The target is a leucine-rich repeat protein from Rubripirellula obstinata, or possibly one domain of it, with two copies of the repeat.

Target sequence: MQANVQCVYLRCLPANDNDLRAIGSFHRCEAIDLGGTDISDAGVHHLVGMTNLQYLFLWHTGISDASVDSITNLPQLQILSVYNTAITDHGVKILNRSLPNCLICLEDDRYLFGDYRDSEALNLFLAT

Starting binder sequence: MMEVYREEEGVERLEFRDEDGEVRVTIYIYEDPDGRKIIIVENDPEEAGRFFRENPDDWEEFLAYIAR

Modelled complex:
């Protein structure tokens, strides 16, 4: 079943790699916050089909440079947060080269997309 | 235990209560006329995360709900 989900904010919730199989089916999804969840590199593989993703937050997760290839296959990505992951400077250089229009966030900015509980995040959703 | 409330057209509020009946997590689902949805956890994310880690059946119910 394919849901028309555009934005999913699950930060700090116990989403794991298996859960991303279902979430990865949200092909029209433009923003997903998985920061602080239980995902690893295997889970990121499920996101490859989400070609409409513009914002992807993966801070405080178990991902590493092994996820870089999958992430570079997201053609519309504009913001990627990978603070406190095992992605190295080498992985960041590859990400910057492969996604030159994507801002790679390497600092503890849990509100880079804004607090999705406030009206600005909701208004952005409703404006689209 | 998850309860679903319809606040108004296009807005659902999901409440997750503990055994004492206290609401521990509140999640809003906003849906526009085109059927596009946004899902927002109202509580502090780390507190919501602790609740769901302690209550995995509630987590599974929530996931099943949003994936339908």
């Amino acid at each position: 079943m394919q849901a028309n989900v555009q934005c999913v904010y699950l930060r700090c919730l116990p989403a794991n790699d298996n859960d991303l199989r279902a979430i990865g089916s949200f092909h029209r999804c433009e923003a997903i916050d998985l920061g602080g969840t239980d995902i690893s590199d295997a889970g990121v593989h499920h996101l490859v089909g989400m070609t409409n993703l513009q914002y992807l937050f993966l801070w405080h997760t178990g991902i590493s440079d092994a996820s870089v290839d999958s992430i570079t296959n997201l053609p519309q990505l504009q913001i990627l947060s990978v603070y406190n992951t095992a992605i190295t400077d080498h992985g960041v250089k590859i990400l910057n080269r492969s996604l030159p229009n994507c801002l790679i966030c390497l600092e503890d900015d849990r509100y880079l997309f804004g607090d999705y509980r406030d009206s600005e995040a909701l208004n952005l959703f409703l404006a689209t | 235990m998850m309860e679903v409330y319809r606040e108004e057209e296009g807005v659902e509020r999901l409440e997750f209560r503990d055994e004492d009946g206290e609401v521990r997590v509140t999640i809003y689902i906003y849906e526009d006329p085109d059927g596009r949805k946004i899902i927002i956890v109202e509580n502090d994310p780390e507190e919501a995360g602790r609740f769901f880690r302690e209550n995995p059946d509630d987590w599974e119910e929530f996931l099943a709900y949003i994936a339908r």

The site centres on the target's strand from Cys7 to Tyr9, with neighbouring loops and helices. The binder, a 68-residue miniprotein, pairs its fourth strand with that strand and rests two helices alongside. Every structure and binding effect here is computed, not measured. Each round edits the running best and is compared with it.

Problem: What do Asp32 to Asn, Asp34 to Glu and Arg36 to Asn together do to binding?

Solution: They strengthen predicted binding, and this becomes the running best. Asp32, in the binder's third strand, only grazed target Phe125; Asn packs against Phe125, Leu126 and Thr128. Loop residue 34 trades a backbone hydrogen bond to target Asn4 for contact with Thr128. On the fourth strand, Asn36 hydrogen-bonds to target Arg28 instead of Gln6 and reaches Phe125. Better coverage of the target's C-terminal end may explain the gain, though no edit can be credited alone.

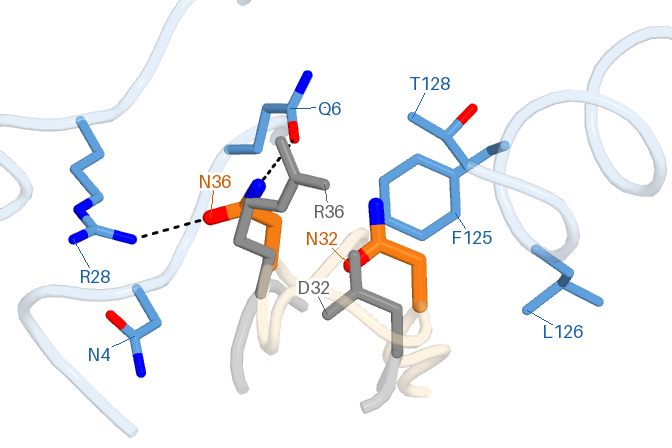
Binder Arg36 to Asn and Asp32 to Asn, with old side chains gray, new ones orange, and target residues including Arg28, Phe125 and Leu126 blue. In every panel, a dashed line is a polar contact in that particular model; the text goes by what most predictions agree on, which may be fewer bonds.

Problem: Does the variant with Trp59 to Phe and Arg68 to Lys enhance binding?

Solution: No, it reduces predicted binding and is dropped. In the binder's second helix, Phe59 still covers target Leu13, Pro14 and Ala15, but lacks the ring NH that lets Trp hydrogen-bond to Asp19. At the binder's tail, Lys68 loses Arg's backbone hydrogen bonding with target Gln2. Either loss could be responsible.

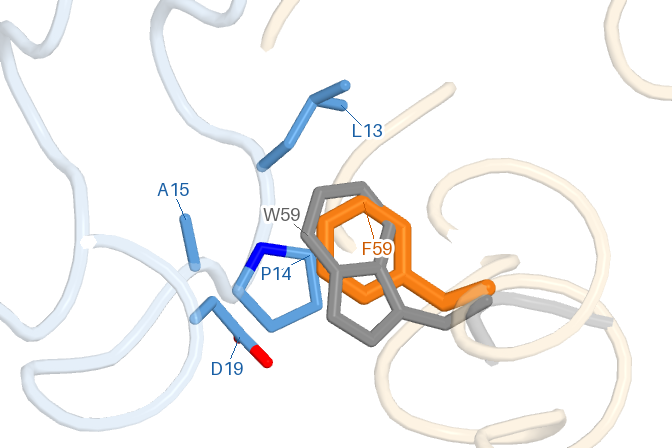
Binder Trp59 to Phe beside target Leu13, Pro14, Ala15 and Asp19.

Problem: Good or bad for binding: Ile66 to Phe?

Solution: Very bad, by prediction, so Ile stays. This second-helix residue rests on target Phe26, and Phe also reaches Val5 and Val8. Yet the binder's Gly35, Ile38 and Ile39 lose contacts with target Asn4, Tyr9 and Val5, respectively. The bulky ring may disturb the neighbouring strand's fit.

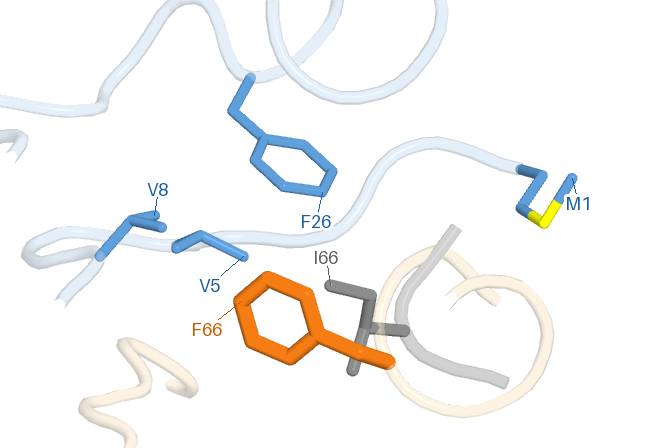
Binder Ile66 to Phe with target Val5, Val8 and Phe26.

Problem: Before we order Asn36 to Gln, Ile38 to Asn and Trp59 to Thr together, do they hurt binding?

Solution: Yes, predicted binding suffers badly, and we keep none. No reliable bound arrangement emerges, so we can read only the old contacts: binder Asn36 bonded to target Arg28, Ile38 lay against Cys7, Tyr9 and Phe125, and Trp59 covered Leu13 to Ala15. Polar replacements at 38 and 59 remove hydrophobic surface, but the blame cannot be divided.

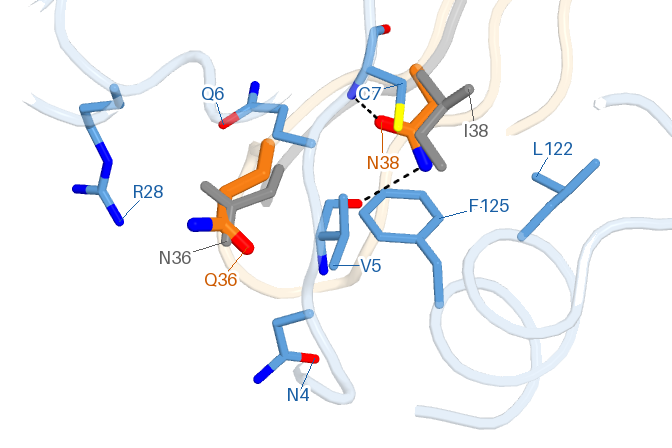
Binder Ile38 to Asn and Asn36 to Gln near target Cys7, Arg28 and Phe125.

Problem: Thinking about Ile39 to Leu. Worth it?

Solution: Probably not; binding is predicted to fall, and Ile stays. On the binder's fourth strand, Ile39 touches target Val5 and forms backbone hydrogen bonds with Cys7 and Tyr9. Leu loses these, remaining only loosely near the strand. Ile branches at its beta carbon, which favors strand geometry and may support the pairing.

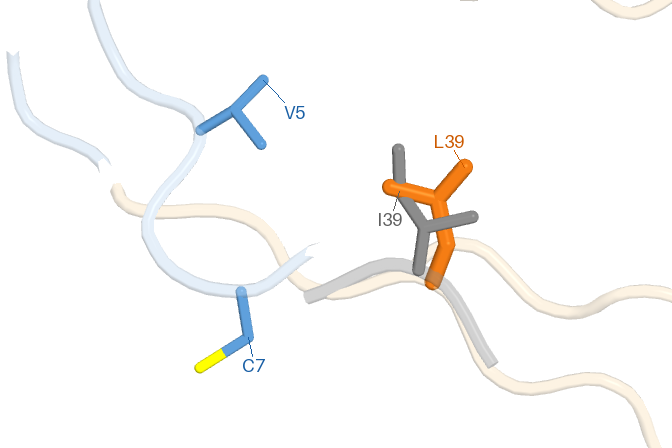
Binder Ile39 to Leu beside target Val5 and Cys7.

Problem: What does Arg53 to His do to binding?

Solution: It greatly weakens predicted binding and is discarded. From the binder's first helix, Arg53 lies against target Pro14 and forms a salt bridge with target Asp38. With His, the complex cannot be modelled confidently. Shorter and mostly uncharged, His probably cannot replace that bridge.

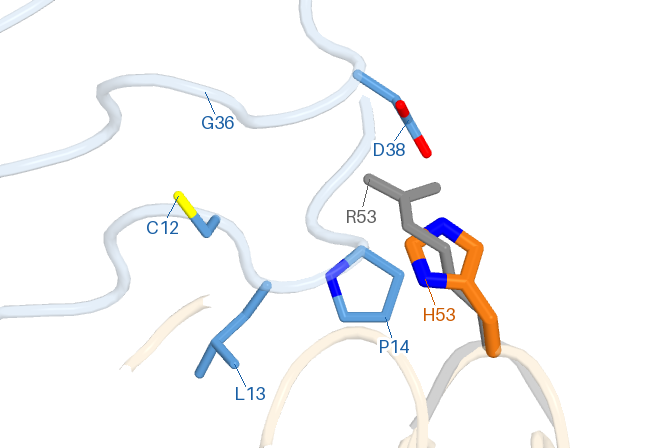
Binder Arg53 to His near target Pro14 and Asp38.

Problem: Does the Lys37 to Gly variant enhance binding?

Solution: No, modelled binding declines, so we leave it behind. Lys37, on the binder's fourth strand, touches target Met1 and pairs through its backbone with Asn4, Gln6 and Cys7. Gly loses Met1 and the Cys7 bond, and binder Ile66 leaves target Phe26. Glycine's flexibility and missing side chain plausibly loosen the strand.

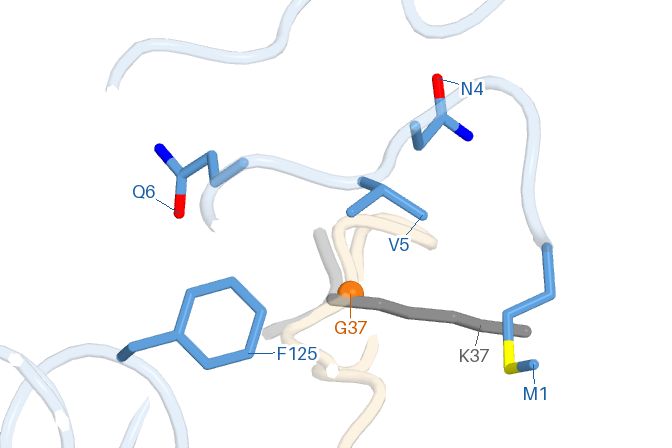
Binder Lys37 to Gly with target Met1, Asn4 and Gln6.

Problem: Good or bad for binding: Arg68 to Gln?

Solution: Good, in the prediction, and Gln joins the running best. The binder's last residue keeps its backbone pairing with target Gln2 and extends it to Met1. A neutral side chain may sit more comfortably than Arg or Lys near the target's positively charged amino terminus.

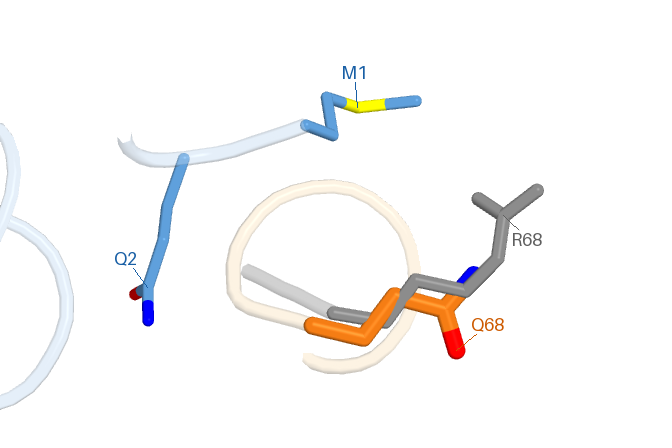
Binder Arg68 to Gln beside target Met1 and Gln2.

Problem: Before Lys37 to Tyr goes on the order sheet, does it hurt binding?

Solution: No, it is predicted to help, and we carry it forward. Binder residue 37 keeps its backbone bonds while the ring packs against target Met1, Asn4 and Val5. That broad surface seems to outweigh binder Asn32 losing target Thr128, and it supplies packing that Gly could not.

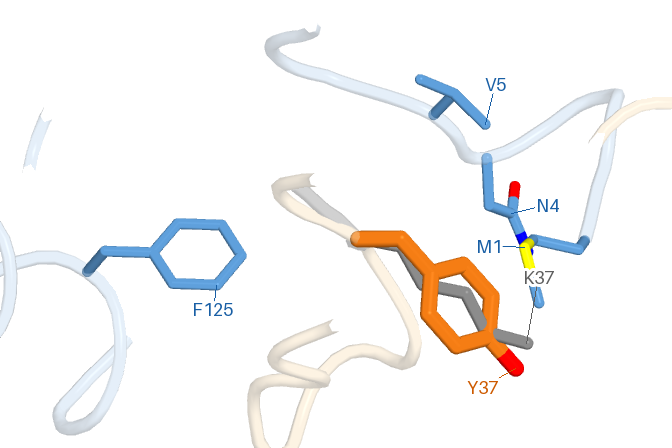
Binder Lys37 to Tyr with target Met1, Asn4 and Val5.

Problem: Thinking about Val41 to Pro with Ala67 to Thr. Worth it?

Solution: Probably, yes. A gain is predicted, and both enter the running best. Late in the binder's fourth strand, Pro41 sits against target Tyr9, which Val only brushed. In the second helix, the larger Thr67 settles onto target Ala22 and Phe26, which Ala scarcely reached. Either closer fit could explain the gain, which comes despite binder Gln68 losing its bond to target Met1.

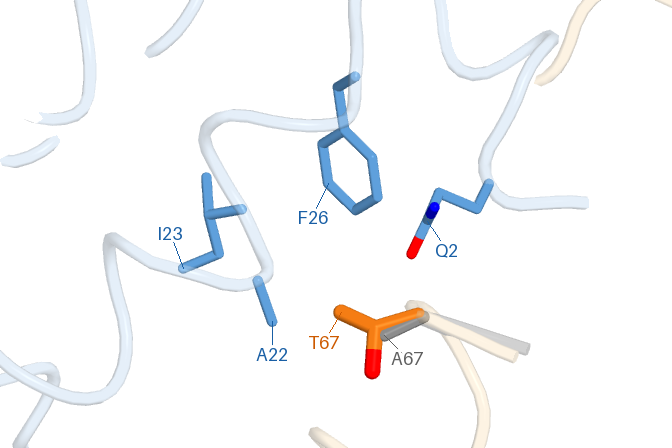
Binder Ala67 to Thr near target Ala22, Ile23 and Phe26.

Problem: What does Glu8 to Arg do to binding?

Solution: Nothing notable; predicted binding holds steady, and Glu stays. In the binder's first strand, Glu8 has no lasting target contact, and Arg merely grazes target Leu126. The position seems too peripheral for its charge to matter.

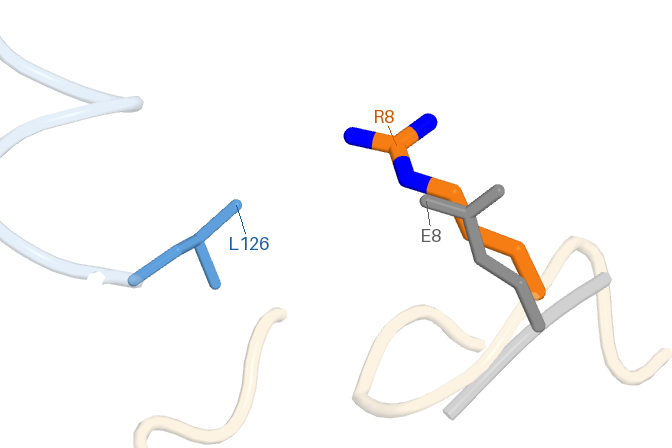
Binder Glu8 to Arg near target Leu126.

Problem: Does the Ile40 to Val variant enhance binding?

Solution: No, computed binding is about the same, so we retain Ile. This fourth-strand residue keeps target Arg117 while exchanging Tyr116 for Tyr9. Both side chains are hydrophobic and beta-branched, and the contacts apparently balance.

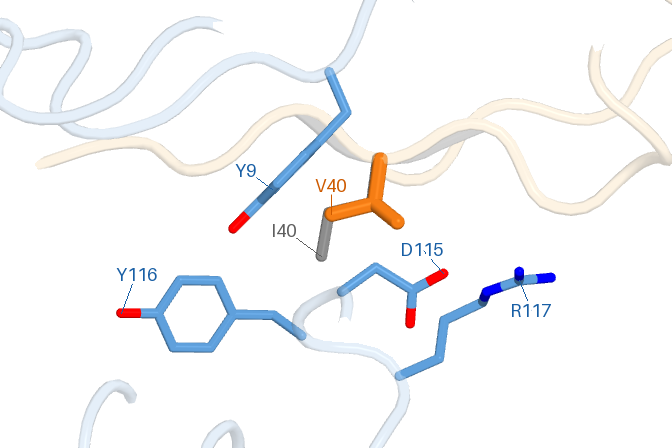
Binder Ile40 to Val with target Tyr9, Tyr116 and Arg117.

Problem: Good or bad for binding: Asn32 to Trp, Tyr37 to Ile and Asn43 to Ser?

Solution: Bad, as modelled, and none is kept. Binder Trp32 and Ile37 touch the same target residues as their predecessors, while loop residue 43 loses a faint contact with target Arg117. Binder Pro33 also leaves target Thr128, and Ile38 leaves Tyr116. These shifts suggest a poorer fit but identify no culprit.

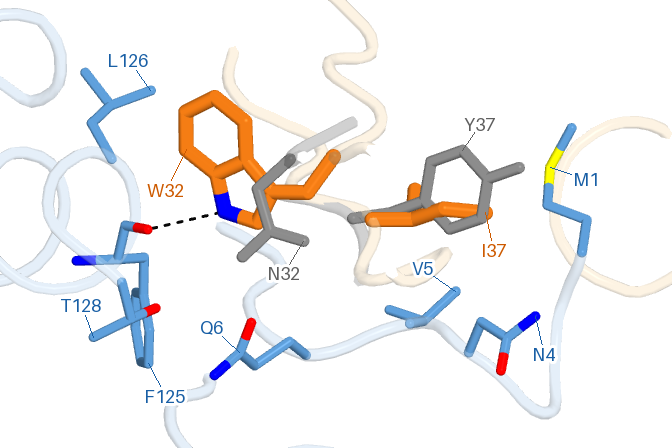
Binder Tyr37 to Ile and Asn32 to Trp near target Met1, Val5, Phe125 and Leu126.

Problem: Before we order Ile38 to Lys, does it hurt binding?

Solution: No, it is predicted to be essentially neutral, and Ile remains. On the binder's fourth strand, Lys38 keeps target Cys7 and Phe125 but loses Tyr116, while binder Tyr30 gains Phe125. Lysine's long hydrocarbon stem can probably stand in for Ile.

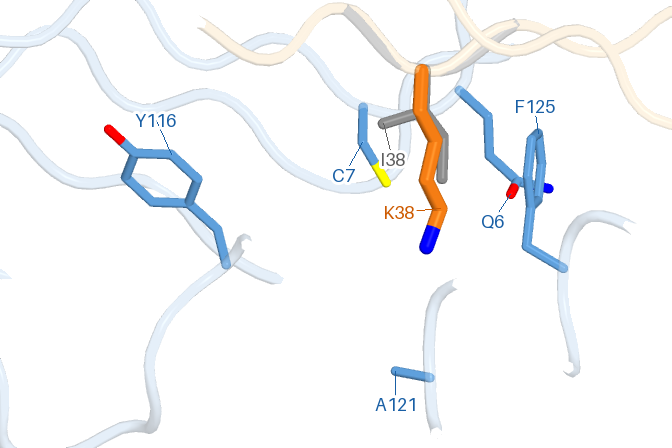
Binder Ile38 to Lys with target Cys7, Tyr116 and Phe125.

Problem: Thinking about Ile38 to Leu. Worth it?

Solution: Not for binding; no change is expected, so we keep Ile. Leu preserves Ile's contacts and adds target Tyr9, while binder Glu42 gains a salt bridge with target Arg117. These additions bring no evident benefit. Position 38 appears less sensitive to shape than neighbouring 39.

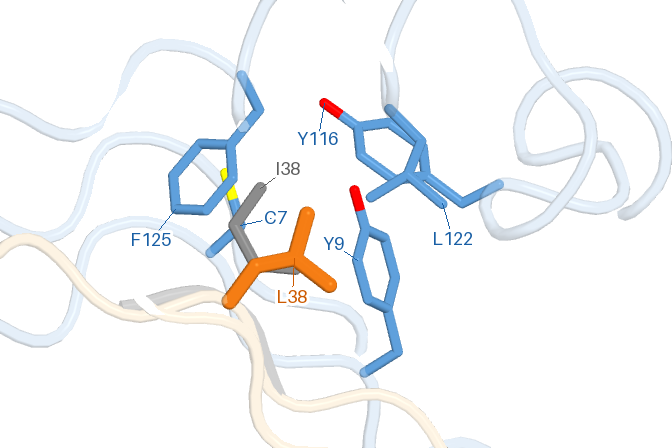
Binder Ile38 to Leu among target Cys7, Tyr9, Tyr116 and Phe125.

Problem: What does Pro33 to Lys do to binding?

Solution: Predicted binding barely moves, and Pro stays. Either residue touches target Thr128 from the binder's loop, suggesting that this contact does not need proline's rigid ring.

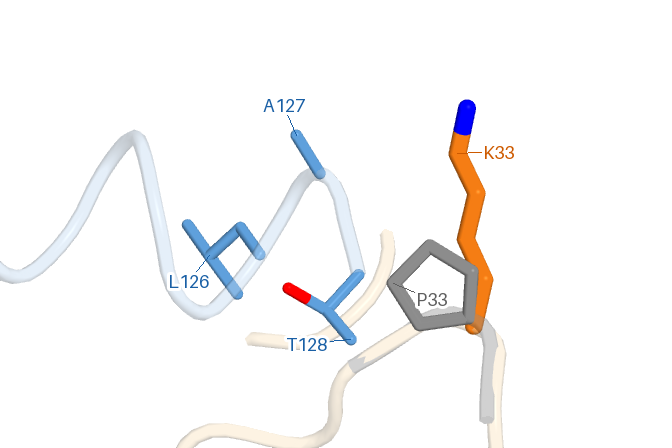
Binder Pro33 to Lys beside target Leu126, Ala127 and Thr128.

Problem: Does the Arg53 to Val variant enhance binding?

Solution: No, it sharply reduces predicted binding and is set aside. As with His, no dependable complex emerges. Short, uncharged Val cannot form the salt bridge to target Asp38, supporting the inference that Arg's reach and charge anchor the binder's first helix.

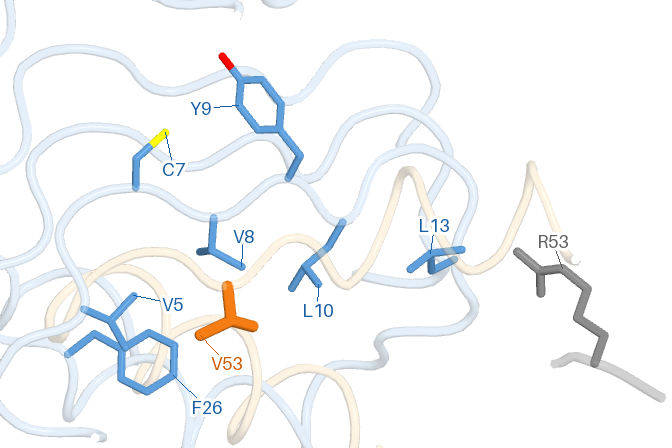
Binder Arg53 to Val, with the variant overlaid on the earlier design's pose and target Tyr9, Leu10 and Leu13 among the residues drawn.

Problem: Good or bad for binding: Glu12 to Asp?

Solution: Neither, by prediction, and Glu remains. Neither acid holds a steady target contact from the binder's second strand, so shortening it plausibly matters little. Binder Arg53 gains a hydrogen bond to the backbone of target Cys12, without apparent benefit.

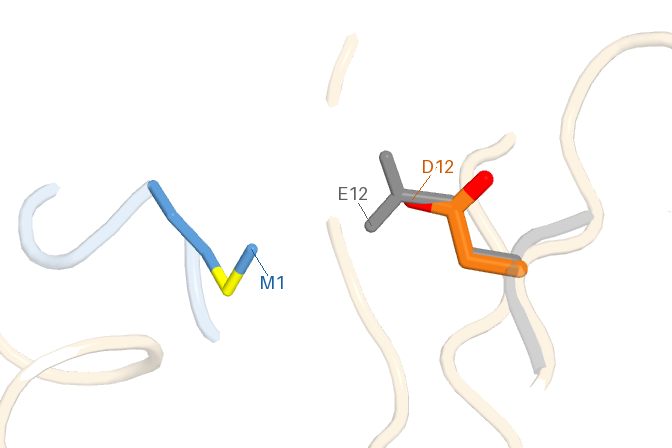
Binder Glu12 to Asp with target Met1.

The overall best carries Asp32 to Asn, Asp34 to Glu, Arg36 to Asn, Lys37 to Tyr, Val41 to Pro, Ala67 to Thr and Arg68 to Gln. Its interface is confidently modelled, and its predicted binding is far better than the starting design's.

Final binder sequence: MMEVYREEEGVERLEFRDEDGEVRVTIYIYENPEGNYIIIPENDPEEAGRFFRENPDDWEEFLAYITQ

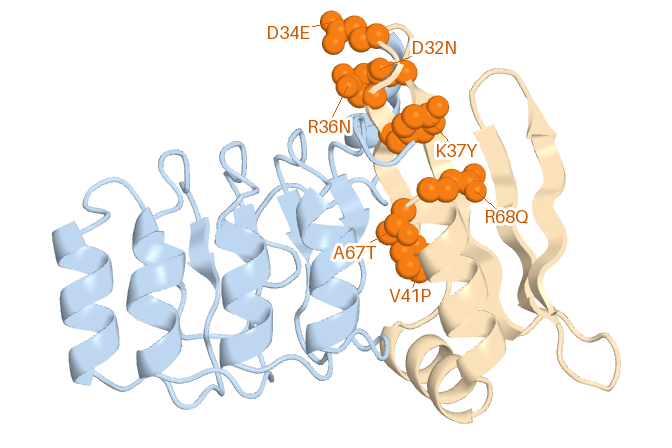
The final complex, with the target pale blue, the binder pale orange, and side chains that differ from the start as orange spheres.

What does this target want? The predictions favor a binder strand paired with the target's Asn4 to Tyr9 stretch, with Tyr at binder position 37 and beta-branched Ile at 39. Binder position 38 accepts Ile, Leu or Lys, and 40 accepts Ile or Val.

Around that strand, they favor long, positive Arg53 facing target Asp38, moderately sized Ile66 against target Phe26, and neutral Gln68 at the tail. Trp59, which offers both a broad ring and a hydrogen bond to target Asp19, looks worth keeping, though it was never changed alone. Binder Asn32, Glu34 and Asn36 are supported only as a group, as are Pro41 and Thr67.

The predictions argue against Gly at binder position 37, Leu at 39, Phe at 66, and His or Val at 53. Extra contacts promise little if they come at the expense of the strand's fit.